# Nanobody variants against an Oscillospiraceae helix-turn-helix protein

Target, a helix-turn-helix protein from Oscillospiraceae: MVKILLKKVRWEKNWTVTKVSVMSGVSHSMISDIENEKAVPTINVLCAIARGLQVPVTDLFIDTNGIQGSTKTNVDQI

Starting nanobody, numbered sequentially along the chain: QVQLQESGGGLVQAGGSLRLSCAASGSSISNKDAGWYRQAPGKQREFVAISWNGKTAYAGSVKGRFTISRDNAKNTVYLQMNSLEPEDTAVYYCNVRDGDTSYWGQGTQVTVSA

This is the structural model for those sequences.
Amino acid sequence: MVKILLKKVRWEKNWTVTKVSVMSGVSHSMISDIENEKAVPTINVLCAIARGLQVPVTDLFIDTNGIQGSTKTNVDQI
Amino acid sequence: QVQLQESGGGLVQAGGSLRLSCAASGSSISNKDAGWYRQAPGKQREFVAISWNGKTAYAGSVKGRFTISRDNAKNTVYLQMNSLEPEDTAVYYCNVRDGDTSYWGQGTQVTVSA
Repeated sequence: MVKILLKKVRWEKNWTVTKVSVMSGVSHSMISDIENEKAVPTINVLCAIARGLQVPVTDLFIDTNGIQGSTKTNVDQI
Repeated sequence: QVQLQESGGGLVQAGGSLRLSCAASGSSISNKDAGWYRQAPGKQREFVAISWNGKTAYAGSVKGRFTISRDNAKNTVYLQMNSLEPEDTAVYYCNVRDGDTSYWGQGTQVTVSA
């Protein structure tokens, strides 16, 4: 399972949703929906947000099934 | 598929007021972010104001002087600029965002003389 860490990273930087929106070009509604787990971002959207936050895109998600290493055990699950 | 046309720019003395308009066509902007950015000569474009879902936010340098508003029936967003200062001189751009897609107008020049 992939967890999106956008809210955590934004709070660590002390940024508002508005600042993320302005810096990334992504709408407020989309950022809010991602943070509230109402939407799963595409890779393109997550990369745009990462560029706006000036962080690597890998800071914005974690694969909880891969925490202990590079495992593919969930690659075949839907 | 959203086209944006700004108007209302011009020359004004310091302390004066202007109202900018941005007429949108092609699609309704009522459910989209709509806002204003500006770019002064030799500077990077900067955020001015944005409106979404009945809410507004402003850059610190314009808060209390500028007001963004919308008329959804006319598919138009406005920027009321009061107490203008020479530092407000810039080309003002309308921006609409729909998800990760941005639409921009061509800009309107605002010049504030001392």

All structures and binding outcomes here were computed, not measured.

## Tyrosine in place of Asp33, serine in place of Ile50

With tyrosine in place of the binder's Asp33 (CDR1) and serine in place of Ile50 (CDR2), predicted binding declined sharply. Asp33 had hydrogen-bonded to the side chain and backbone of target His28, and Ile50 had rested against the same residue. The variant could not be placed reliably, and neither replacement could be blamed alone.

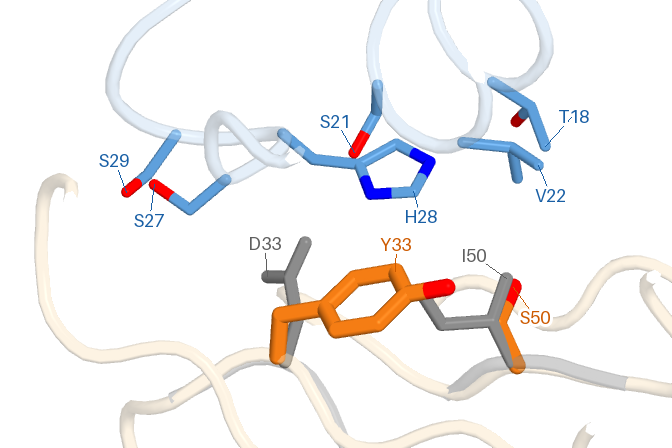
Tyr33 and Ser50 overlaid on the earlier pose near target Ser27 and His28, with old side chains gray, new ones orange and target residues blue. Dashes in these pictures mark polar contacts in a single prediction; the text counts only contacts that most of the models share.

## Phenylalanine in place of Gly99

With phenylalanine in place of Gly99 (CDR3), expected binding was on par with that of the incumbent, the best design so far. The backbone hydrogen bond to target Ser27 survived, and the ring reached target Met30 without evident benefit. Glycine stayed.

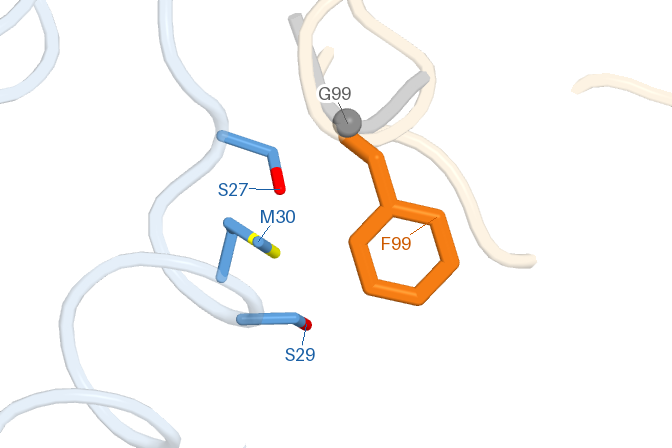
Phenylalanine in place of Gly99, with target Ser27, Ser29 and Met30.

## Phenylalanine in place of Trp52, serine in place of Gly99

Phenylalanine in place of Trp52 (CDR2), together with serine in place of Gly99, worsened predicted binding. Trp52 had lain against target His28, which a smaller ring might cover less well. However, the variant's pose was uncertain and the two effects could not be separated.

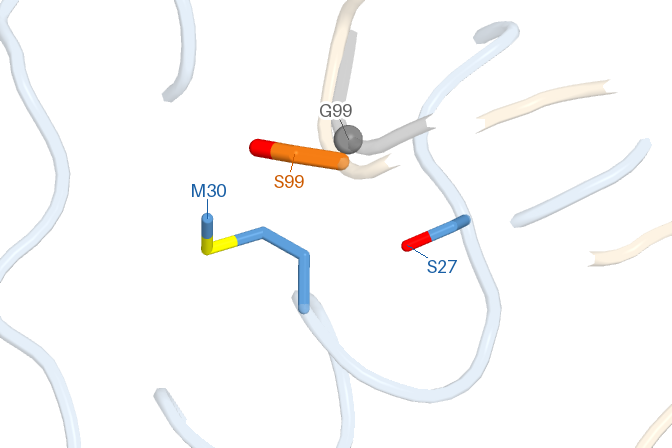
Serine in place of Gly99, with target Ser27 and Met30.

## Glutamate in place of Asp33, glutamine in place of Arg97

The form with glutamate in place of the binder's Asp33 and glutamine in place of Arg97 (CDR3) performed far worse than the incumbent in prediction. Arg97 had hydrogen-bonded to the backbone of target Ser21 and Val22, while Asp33 had held target His28. With both altered, no dependable pose emerged.

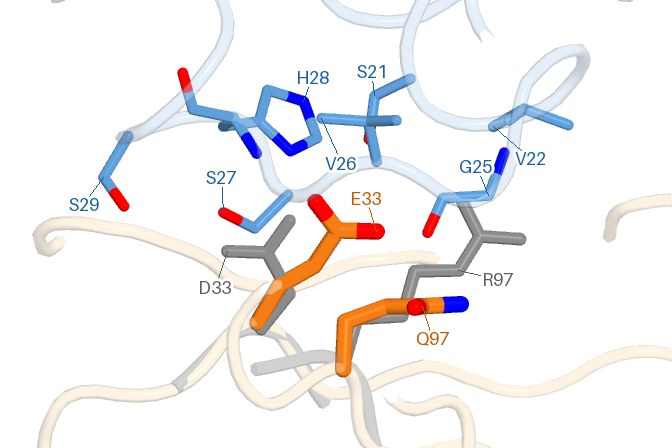
Glu33 and Gln97 overlaid on the earlier pose, near target Ser21, Val22, Ser27 and His28.

## Threonine in place of Arg97

The modelled effect of threonine in place of Arg97 was favorable. The long arginine's hydrogen bonds and its contacts with target Val22 and Gly25 disappeared, while threonine kept contact with target Ser27 and added Val26. A compact side chain may have fitted this target loop more snugly, at less cost in flexibility. This variant became the incumbent.

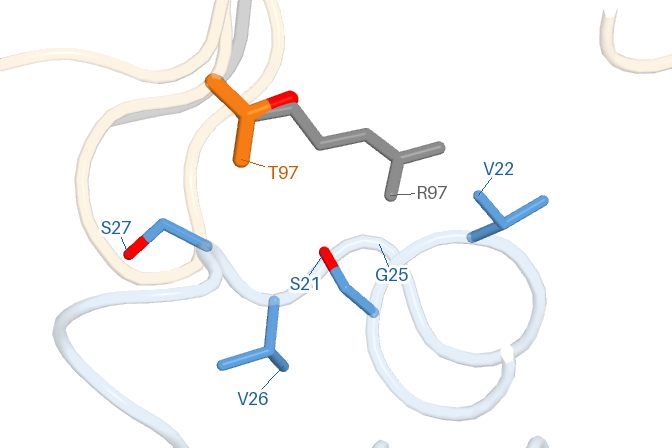
Threonine in place of Arg97, with target Ser21, Val22, Gly25, Val26 and Ser27.

## Isoleucine in place of Gly99

With isoleucine in place of Gly99, the complex was predicted to form much less readily. Isoleucine reached target Met30 and kept the backbone-to-backbone bond with Ser27, but a further hydrogen bond to Ser27 vanished, as did Thr97's contact with target Val26. Branching next to the backbone may have shifted CDR3.

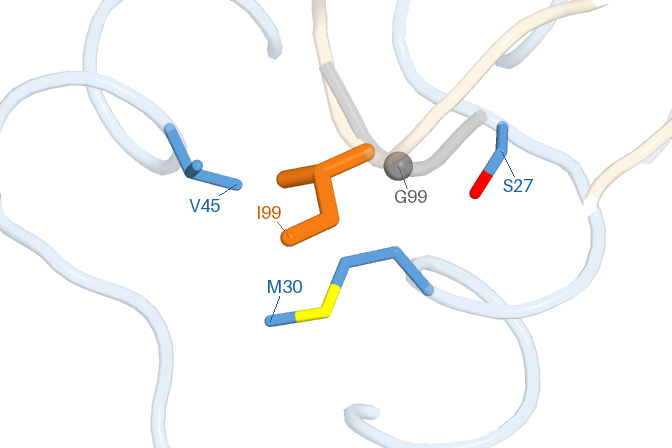
Isoleucine in place of Gly99, with target Ser27, Met30 and Val45.

## Threonine in place of Ile50

When threonine was introduced in place of Ile50, predicted binding fell steeply. The variant had no reliable pose. Smaller and more polar, threonine probably could not supply isoleucine's hydrophobic support for the ring of target His28.

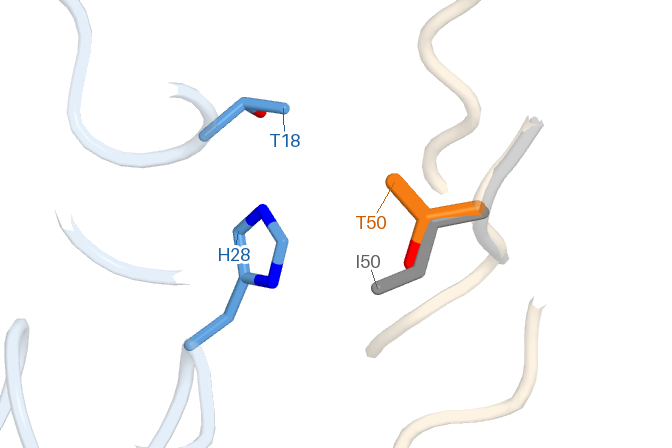
Threonine in place of Ile50, overlaid on the earlier pose near target Thr18 and His28.

## Serine in place of Asp100, glutamine in place of Ser102

With serine in place of Asp100 and glutamine in place of Ser102, both in CDR3, expected binding was stronger than the incumbent's. Asp100 had sat against target Val45, which serine only grazed, while the longer glutamine firmed up a marginal contact with target Gly25. Either that reach or the removal of a charge beside a hydrophobic residue could have helped. Both replacements were carried forward.

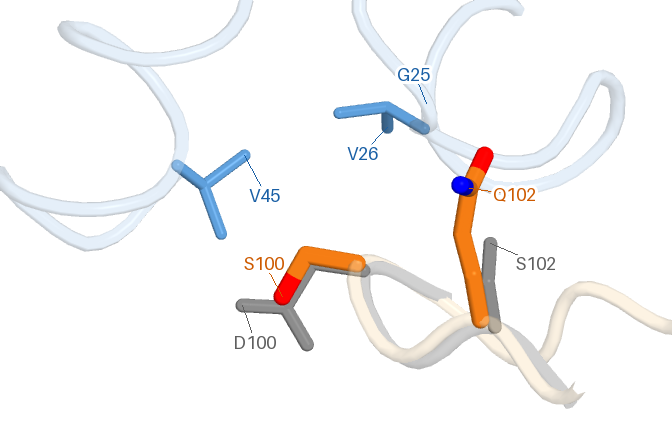
Ser100 and Gln102 in place of Asp100 and Ser102, with target Gly25, Val26 and Val45.

## Tyrosine in place of Ile50

Tyrosine in place of Ile50 greatly worsened predicted binding. It still met target His28, and the binder's framework Phe47 gained a contact with target Thr18, so the contacts did not explain the loss.

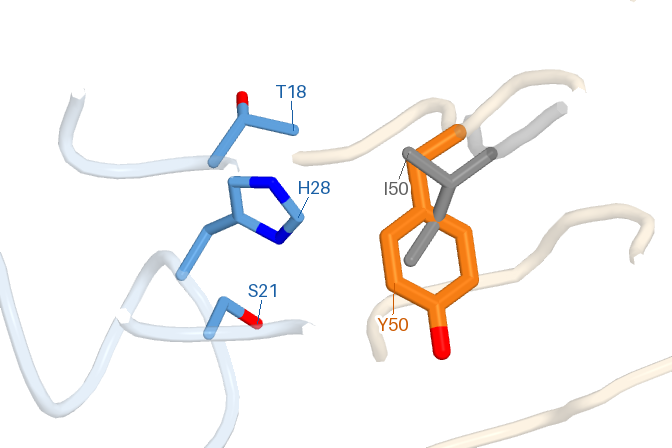
Tyrosine in place of Ile50, with target Thr18, Ser21 and His28.

## Arginine in place of Gly99

The form with arginine in place of Gly99 was predicted to outperform the incumbent. Where glycine had offered only backbone, arginine retained the bonding to target Ser27, lay along Met30, hydrogen-bonded to Ser29 and formed a salt bridge with the target's Asp33. Its aliphatic stem and charged tip apparently suited a helix presenting both hydrophobic and acidic groups. This variant became the incumbent.

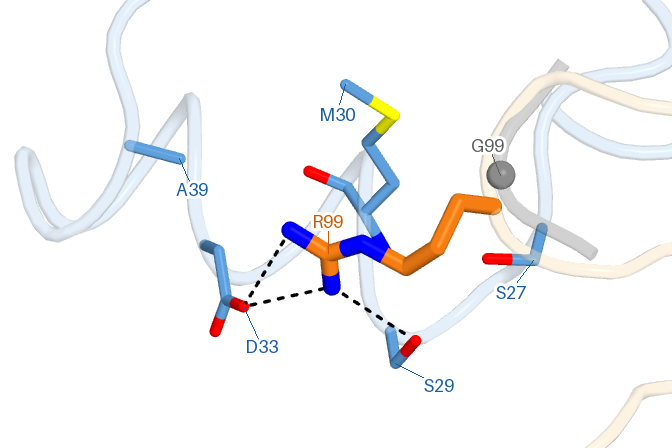
Arginine in place of Gly99, with target Ser27, Ser29, Met30 and Asp33.

## Glutamate in place of Asp33, alanine in place of Ser100

The computed effect of glutamate in place of the binder's Asp33, with alanine in place of Ser100, was strongly detrimental. Glutamate kept the hydrogen bonds to target His28, and alanine, like serine, hardly met the target. However, Ile50 lost contact with target His28 and Thr97 with target Val26. The longer acid may have nudged the binder away, though it was never tested alone.

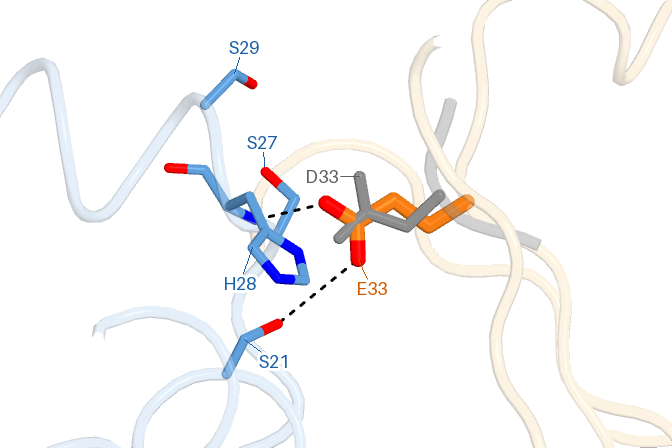
Glutamate in place of the binder's Asp33, with target Ser27, His28 and Ser29.

## Tryptophan in place of Arg99

With tryptophan in place of Arg99, the modelled complex formed far less readily. The ring retained contact with target Met30, but the salt bridge to target Asp33, the bond to Ser29 and part of the bonding to Ser27 were lost. Hydrophobic bulk seemed a poor substitute for these polar interactions.

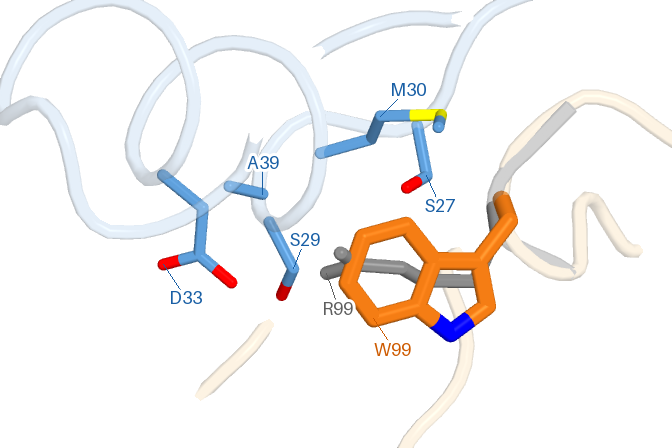
Tryptophan in place of Arg99, with target Ser27, Ser29, Met30 and Asp33.

## Tyrosine in place of Ala57 and of Arg99

When tyrosine was introduced in place of both Ala57 (CDR2) and Arg99, predicted binding dropped sharply. Tyr57 settled against target Thr18, which alanine had only brushed. Tyr99 hydrogen-bonded to target Asp33 but gave up the salt bridge and the bond to Ser29. The lost charge was a plausible cause, though Tyr57 may have contributed.

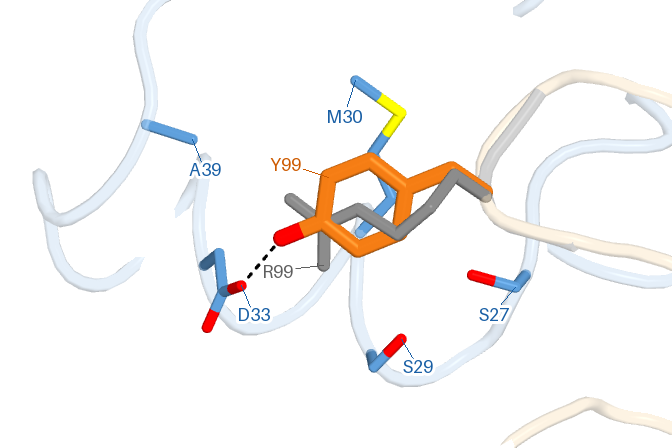
Tyrosine in place of Arg99, with target Ser27, Ser29, Met30 and Asp33.

## Leucine in place of Ile50, serine in place of Thr97

With leucine in place of Ile50 and serine in place of Thr97, expected binding was much weaker than the incumbent's. No trustworthy pose was found. Although conservative, the replacements together removed the branching near the backbone of residues that had fitted against target His28 and Val26. Their separate effects remained unknown.

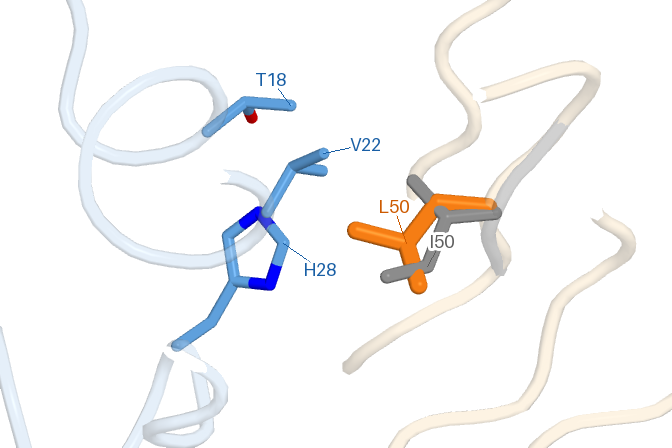
Leucine in place of Ile50, overlaid on the earlier pose near target Thr18, Val22 and His28.

## Serine in place of Asp33

Serine in place of the binder's Asp33 markedly worsened predicted binding. The variant could not be positioned with confidence. A short, neutral hydroxyl probably could not engage both the backbone and side chain of target His28 as the carboxylate had.

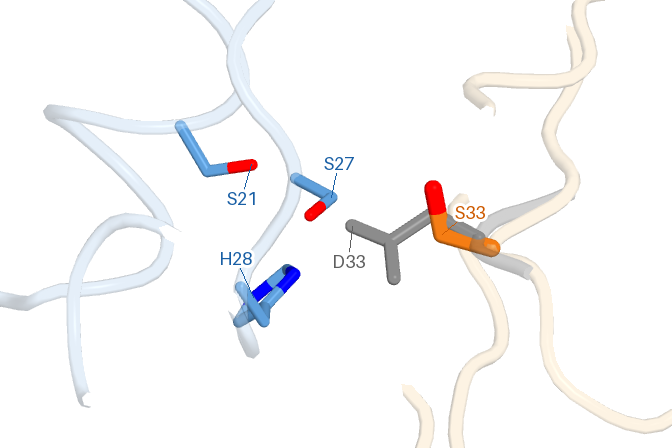
Serine in place of the binder's Asp33, overlaid on the earlier pose near target Ser27 and His28.

## Arginine in place of Thr97, glycine in place of Arg99

The form with arginine in place of Thr97 and glycine in place of Arg99 performed far worse than the incumbent in prediction. Arg97 regained its bond to the backbone of target Ser21, but the contacts with target Val26, Ser29, Met30 and Asp33 disappeared. This agreed with the earlier gains from Thr97 and Arg99 individually.

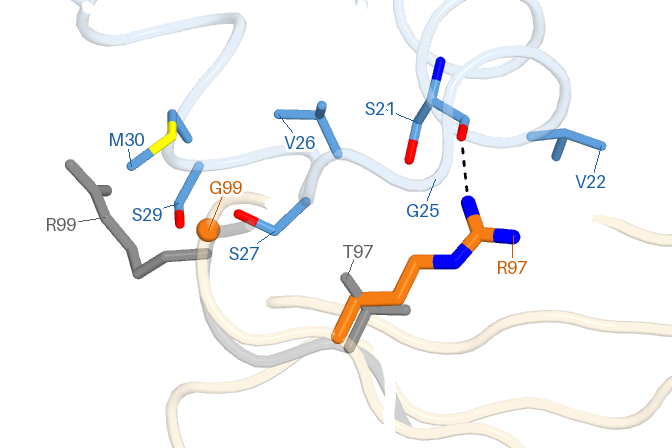
Arg97 and Gly99 in place of Thr97 and Arg99, with target Ser21, Val26, Ser27, Ser29 and Met30.

## Glycine in place of Arg99, aspartate in place of Ser100

The predicted effect of glycine in place of Arg99, with aspartate in place of Ser100, was detrimental. Asp100 returned to target Val45 and Gly99 maintained the bonding to target Ser27, but arginine's side-chain contacts were gone, which probably explained at least part of the decline.

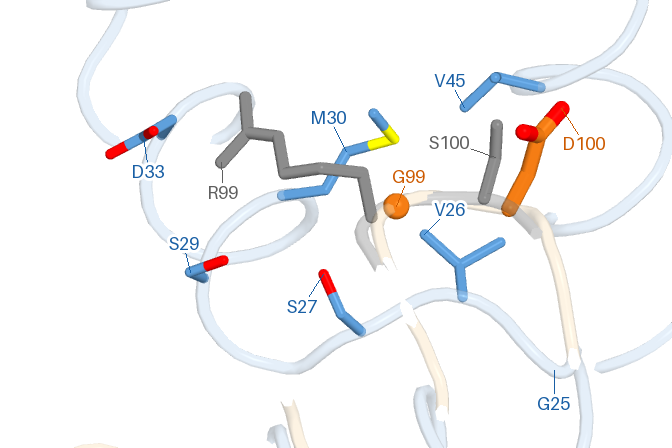
Gly99 and Asp100 in place of Arg99 and Ser100, with target Ser27, Met30, Asp33 and Val45.

## Histidine in place of Trp52

With histidine in place of Trp52, the complex was expected to form much less readily. Its pose was unresolved. The smaller, more polar ring presumably could not match the broad surface that tryptophan had presented to target His28.

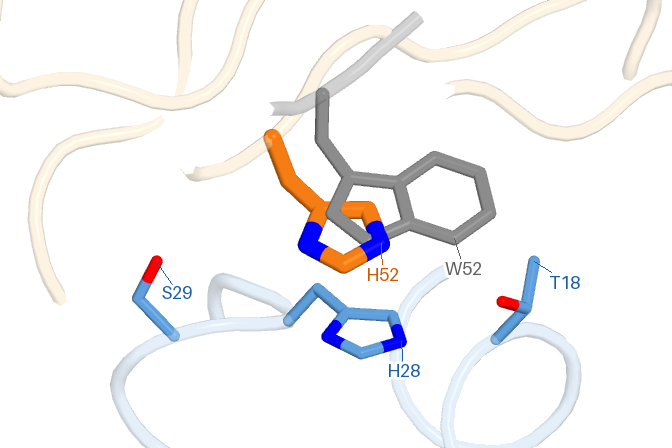
Histidine in place of Trp52, overlaid on the earlier pose near target Thr18, His28 and Ser29.

## The final design and the target's preferences

The best design carried Thr97, Arg99, Ser100 and Gln102. It had a confidently modelled interface and was predicted to bind far better than the starting nanobody.

Final sequence: QVQLQESGGGLVQAGGSLRLSCAASGSSISNKDAGWYRQAPGKQREFVAISWNGKTAYAGSVKGRFTISRDNAKNTVYLQMNSLEPEDTAVYYCNVTDRSTQYWGQGTQVTVSA

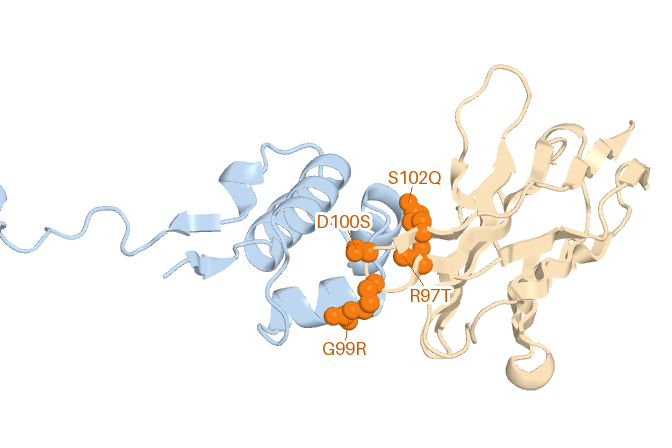
The final complex, with the target pale blue, the binder pale orange and side chains that differ from the start as orange spheres.

The predictions favored surrounding target His28 with a short acid at binder position 33, isoleucine at 50 and tryptophan at 52. Every variant that altered these positions fared worse. Framework Tyr37 and Phe47 covered target Val22, though neither was varied.

In CDR3, they favored compact threonine at 97 against target Val26 and Ser27, and arginine at 99, its backbone bonded to target Ser27 and its side chain reaching Ser29, Met30 and Asp33. Small, neutral Ser100 and longer Gln102, which met target Gly25, were favored as a pair. The changes to avoid were reshaping the residues around target His28 and putting hydrophobic bulk at 99 instead of a long, positively charged side chain.